A nanobody against a LytTr DNA-binding domain

The target is a LytTr DNA-binding domain-containing protein from Spirosomataceae.

Target sequence: MTRTKYPESKEILCLQADVNYTIFHLIGGRKMISSSTLKRYVESPNFKSFLQINRGTLVNPNYIRKVISIGNQKHIILNNGQEVLVSRRRLTVLDNLKN

Starting nanobody, numbered sequentially along the chain: QVQLQESGGGLVQAGGSLRLSCAASERTSSTYNMGWFRQGPGKEREFAAAIFRRGGSTYYADSVKGRFTISRDNDKNTVYLQMNSLKPDDTAVYYCAALRSDFIVIVGYKLDADYWGQGTQVTVSS

All structures and binding effects described here are computed predictions, not measurements.

The first mutant is R100D, in the nanobody's CDR3, where Arg100 lies close to the target's Arg3. In our computational screen, it is predicted to strengthen binding, and it becomes the incumbent. Asp100 makes no steady contact with the target, so the benefit probably comes from relieving repulsion between positive charges.

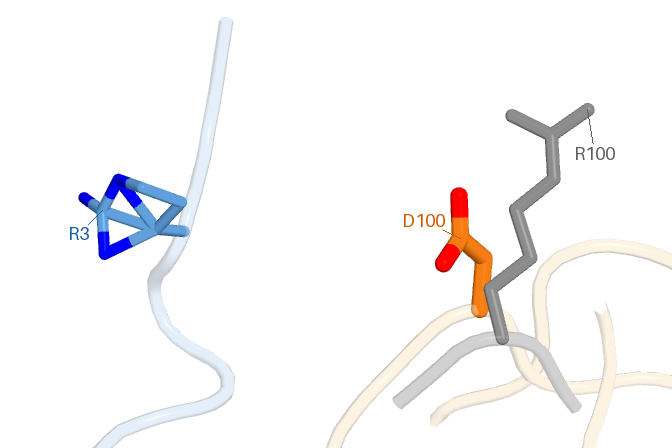
R100D near the target's Arg3, with the old side chain in gray, the new one in orange and target residues in blue. In every panel, a dashed line is a polar contact in that particular model; the text counts only contacts that most of the models share.

Next come V105Q and V107A, both in CDR3. Val105 packs against the target's Met32, while Val107 rests on its Lys31 and shares a backbone hydrogen bond with it. Our calculations indicate that the pair strongly favors complex formation, and both mutations are carried forward. Gln105 and Ala107 keep the same partners, and the nanobody's Ser57 loses a hydrogen bond to the target's Tyr21. These contacts do not explain the gain, and neither mutation can be credited alone.

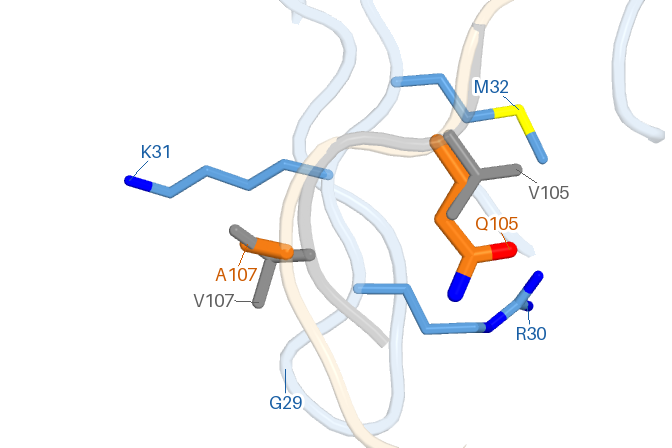
V105Q and V107A with the target's Gly29, Arg30, Lys31 and Met32.

R53L in CDR2 is combined with Q105Y and I106V. Arg53 has no steady target contact, Gln105 lies on the target's Met32, and Ile106 pairs its backbone with the target's Lys31 while packing against Lys31 and Ile33. Predicted engagement falls far below the incumbent's. Leu53 makes no lasting contact, Val106 keeps its partners, and Tyr105 and the nanobody's Tyr109 now reach the target's Arg30, but the nanobody's Phe103 loses the target's Pro7. The bulkier tyrosine or shorter valine may shift the loop, though the cause is not isolated.

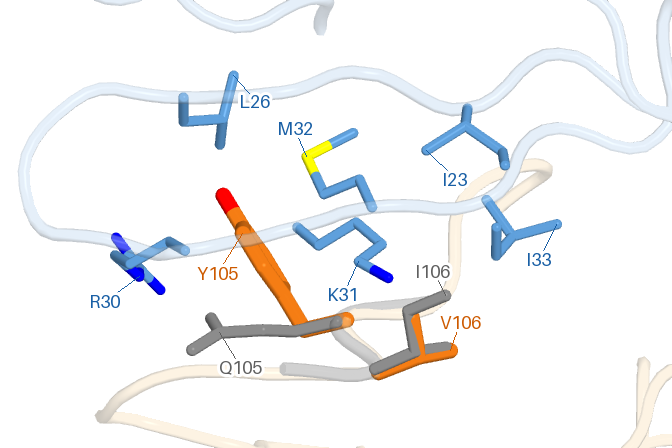
Q105Y and I106V with the target's Ile23, Leu26 and Arg30 to Ile33.

A107Y puts a large ring in place of the alanine that packs and hydrogen-bonds against the target's Lys31. The screen predicts weaker binding, so Ala107 stays. Tyr107 keeps the same contacts and finds no new partner. Given the earlier move from valine to alanine, I suspect this position prefers a small side chain.

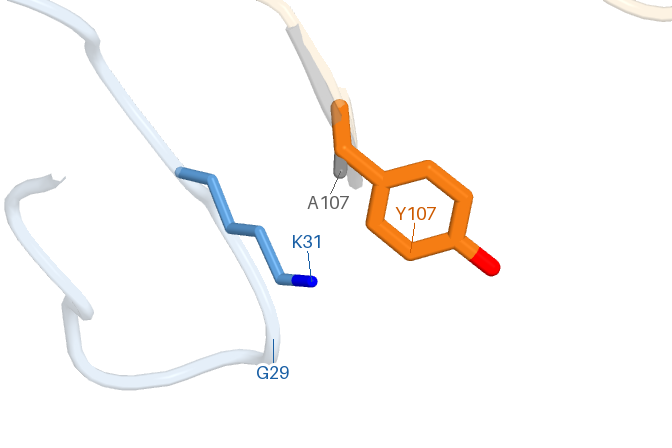
A107Y beside the target's Gly29 and Lys31.

I104P changes a CDR3 residue whose backbone hydrogen-bonds to that of the target's Ile33. By our calculations it strongly disfavors the complex and is dropped. The mutant cannot be placed on the target with confidence. Proline lacks an amide hydrogen and restricts the backbone, so it probably disrupts the pairing of CDR3 with this target strand.

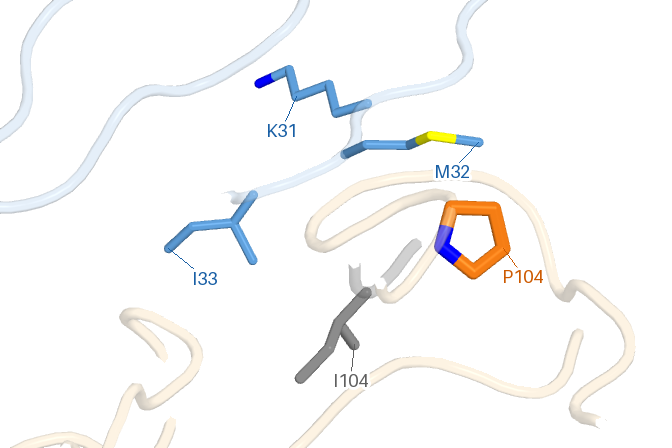
I104P, overlaid on the earlier design's pose, with the target's Lys31, Met32 and Ile33.

The next mutant carries F52M and T58D in CDR2 and Y109M in CDR3. Phe52 packs against the target's Tyr21, Ser34 and Ser35, Thr58 hydrogen-bonds to Tyr21 through its backbone, and Tyr109 has no steady partner. Modelled engagement is much reduced, and the incumbent stands. Met52 keeps only Tyr21, Asp58 merely grazes it, and Met109 brushes the target's Arg30. A loosened CDR2 hold around Tyr21 is a plausible cause.

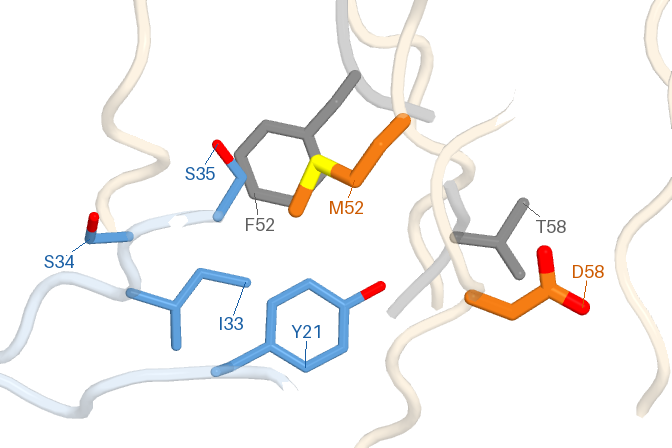
F52M and T58D with the target's Tyr21, Ile33, Ser34 and Ser35.

D100R restores the original arginine, alongside Q105D. Asp100 only skims the target's Thr2, and Gln105 packs on its Met32. In the screen, this pair is predicted to weaken binding greatly and is set aside. Arg100 again sits near the target's Arg3, and the short Asp105 hardly reaches Lys31 or Met32. Renewed repulsion and lost packing probably both contribute.

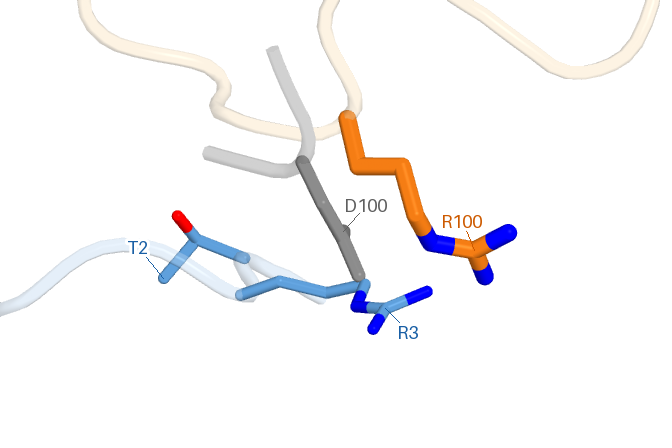
D100R near the target's Thr2 and Arg3.

F52L, S57L and G108N arrive together. Phe52 covers the target's Tyr21, Ser34 and Ser35, Ser57 in CDR2 also lies against Tyr21, and Gly108 in CDR3 lightly touches the target's Gly29 and Arg30. The calculations weigh heavily against this complex, so none is kept. No reliable pose emerges, and with both loops altered I cannot assign the blame.

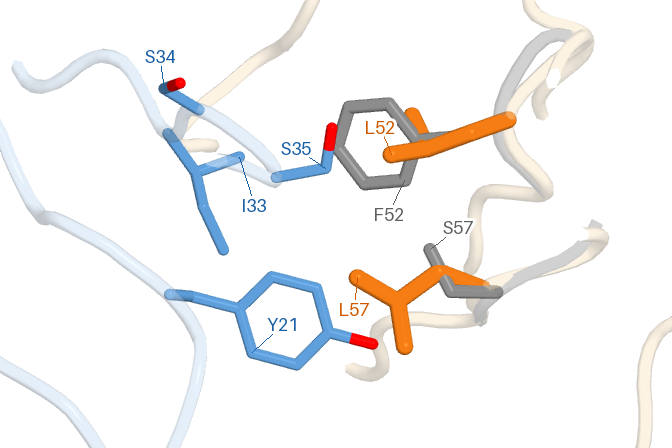
F52L and S57L, overlaid on the earlier design's pose, with the target's Tyr21, Ile33, Ser34 and Ser35.

G108N is then tried alone, replacing the glycine that skirts the target's Gly29 and Arg30. Predicted engagement is far poorer than the incumbent's, and Gly108 stays. Yet Asn108 packs on both residues and hydrogen-bonds to the backbone of Gly29. The loop may need glycine's flexibility or small size more than it needs extra contacts. This mutation could also account for much of the previous loss.

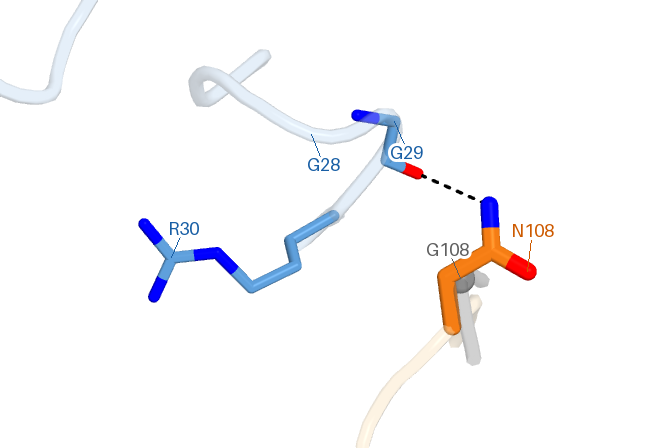
G108N with the target's Gly28, Gly29 and Arg30.

F52I exchanges the ring lying across the target's Tyr21, Ser34 and Ser35 for a branched aliphatic side chain. Our screen predicts weaker binding, and Phe52 remains. Ile52, like methionine earlier, holds Tyr21 but loses the serines, and new packing of the nanobody's Ile104 on the target's Ile33 does not compensate. The ring's breadth seems to matter beyond hydrophobicity alone.

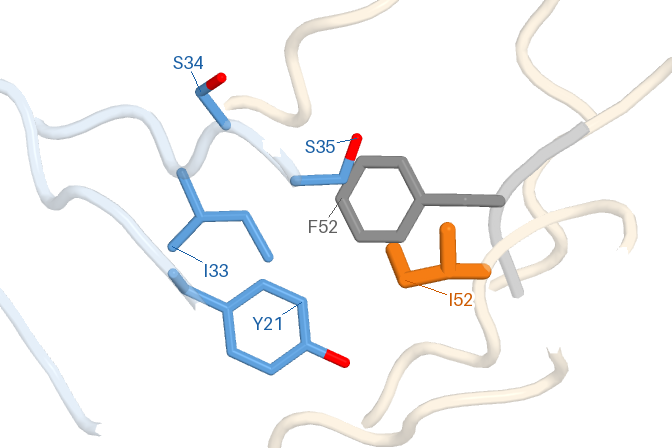
F52I with the target's Tyr21, Ile33, Ser34 and Ser35.

I106D introduces a carboxylate where isoleucine pairs with the backbone of the target's Lys31 and packs against Lys31 and Ile33. Our calculations indicate that it strongly disfavors the complex, and it is discarded. No dependable binding mode is found. Despite the nearby lysine, this site probably needs nonpolar packing, and burying a charge against Ile33 would be costly.

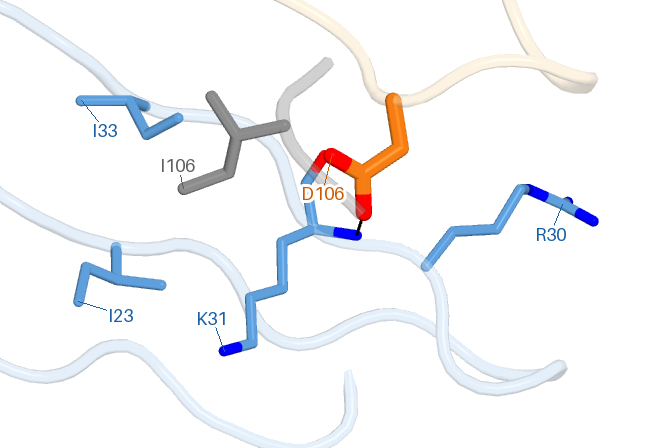
I106D with the target's Ile23, Arg30, Lys31 and Ile33.

Q105E turns the amide resting on the target's Met32 into an acid of similar shape. Computed engagement is comparable to the incumbent's, which keeps its place. Glu105 retains Met32 and adds a salt bridge to the target's Arg30, whose benefit may be offset by the cost of shedding water. Since a negative charge is tolerated here, any harm from Asp105 more likely reflects its short reach.

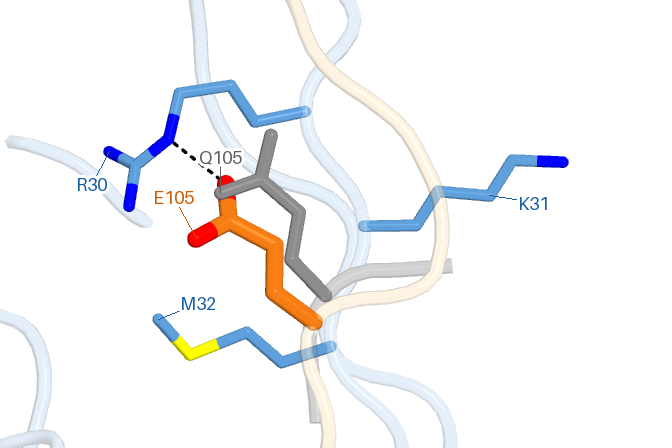
Q105E with the target's Arg30, Lys31 and Met32.

S57D and G108R place charges at the serine against the target's Tyr21 and the glycine beside its Gly29 and Arg30. In the screen, they are predicted to weaken binding sharply, and neither is retained. The pose is too uncertain to read contacts from. Losing Gly108 has already proved costly, and arginine could also repel Arg30, so Asp57 cannot be judged separately.

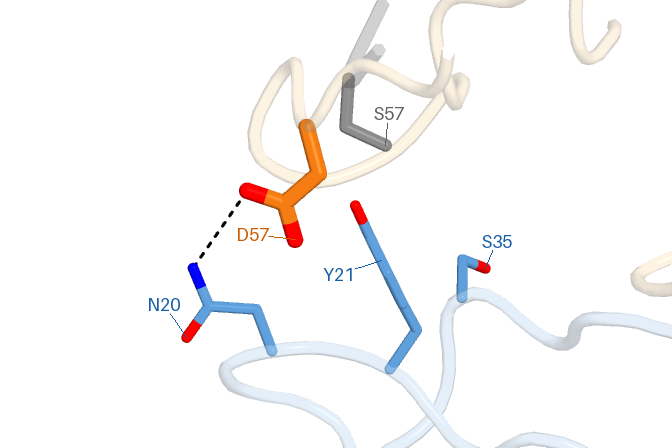
S57D with the target's Asn20, Tyr21 and Ser35.

Y59H in CDR2 is paired with I104F. Tyr59 hydrogen-bonds to the target's Asp18 and packs on its Tyr21 and Ile33, while Ile104 pairs with the backbone of Ile33. The calculations strongly disfavor this complex, leaving the incumbent in place. His59 keeps Asp18 and Ile33 but loses Tyr21. Phe104 keeps its backbone bond and adds packing on Ile33, and the nanobody's Ser57 and Asp102 gain hydrogen bonds to the target's Tyr21 and Ser35, respectively. Lost aromatic packing at 59 or crowding at 104 may outweigh these additions.

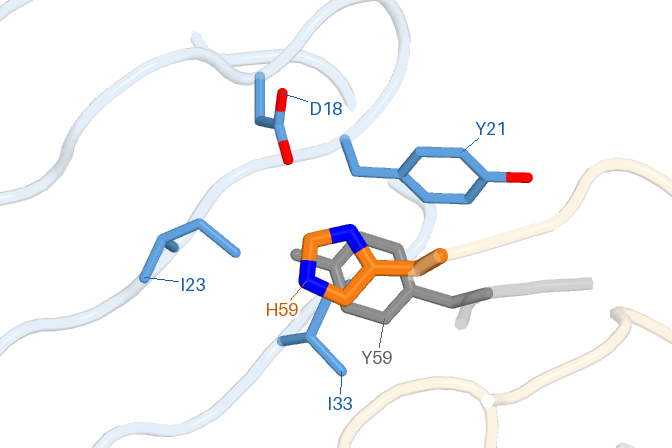
Y59H with the target's Asp18, Tyr21, Ile23 and Ile33.

S29V in CDR1 joins L99I and Y109P in CDR3, all at positions without steady target contact. Predicted engagement improves, and this mutant becomes the incumbent. Val29 and Ile99 still make no lasting contact, Pro109 grazes the target's Gly28 and Arg30, and the nanobody's Ser57 regains its hydrogen bond to the target's Tyr21. The effect may be indirect, perhaps through better-organized loops, but no single mutation can claim it.

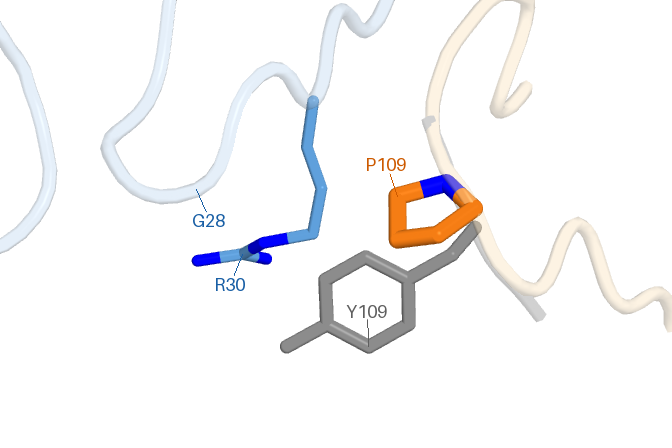
Y109P beside the target's Gly28 and Arg30.

Y59R comes with D100E. In the incumbent, Tyr59 packs against the target's Tyr21, Ile23 and Ile33, and Asp100 has no steady partner. Our screen predicts weaker binding, so both are rejected. Arg59 forms a salt bridge with the target's Asp18 and keeps Ile33 but gives up Tyr21 and Ile23, while Glu100 only brushes the target's Met1 and Arg3. As with histidine, lost tyrosine packing is a likely, though unisolated, cause.

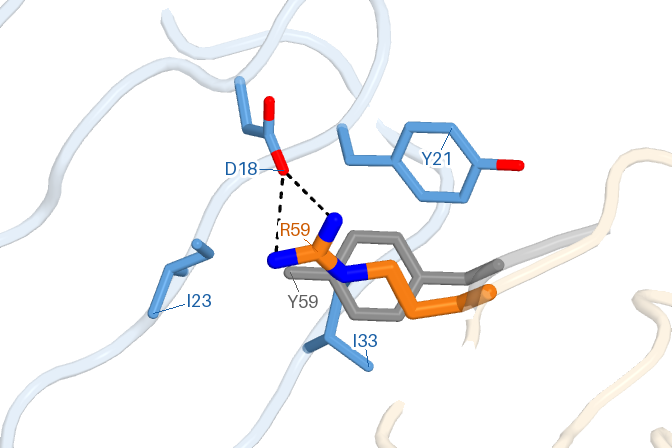
Y59R with the target's Asp18, Tyr21, Ile23 and Ile33.

The best design overall carries S29V, L99I, R100D, V105Q, V107A and Y109P. It is predicted to bind far better than the starting nanobody, with a confidently modelled interface.

Final sequence: QVQLQESGGGLVQAGGSLRLSCAASERTVSTYNMGWFRQGPGKEREFAAAIFRRGGSTYYADSVKGRFTISRDNDKNTVYLQMNSLKPDDTAVYYCAAIDSDFIQIAGPKLDADYWGQGTQVTVSS

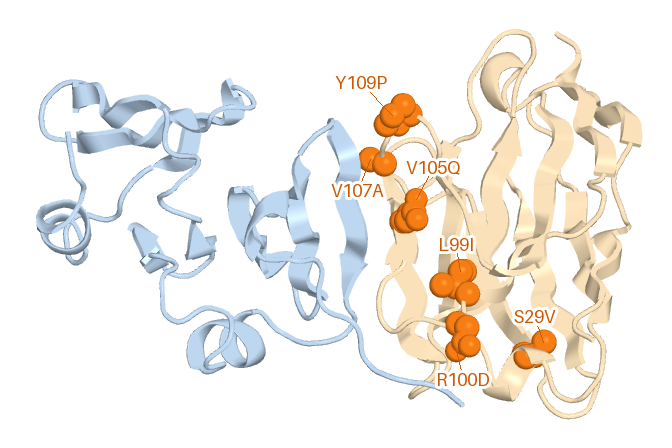
The final complex, with the target in pale blue, the nanobody in pale orange and side chains that differ from the start as orange spheres.

The predictions favor a binder whose CDR3 runs along the target's Lys31 to Ile33 strand, with backbone hydrogen bonds from binder positions 104, 106 and 107. That stretch appears to want no proline at 104, a side chain long enough to reach the target's Met32 at 105 (glutamine or glutamate), nonpolar isoleucine at 106, a small residue at 107 and glycine at 108. The binder's Phe103, never varied, packs against the target's Tyr6, Pro7, Phe24, Met32 and Ser34.

In CDR2, the predictions favor aromatic Phe52 and Tyr59 over the target's Tyr21 and Ile33, with the binder's Ser57 and Thr58 hydrogen-bonding to Tyr21. They argue against a positive charge at binder position 100, near the target's Arg3, and against giving up packing or the glycine at 108 for a new hydrogen bond or salt bridge.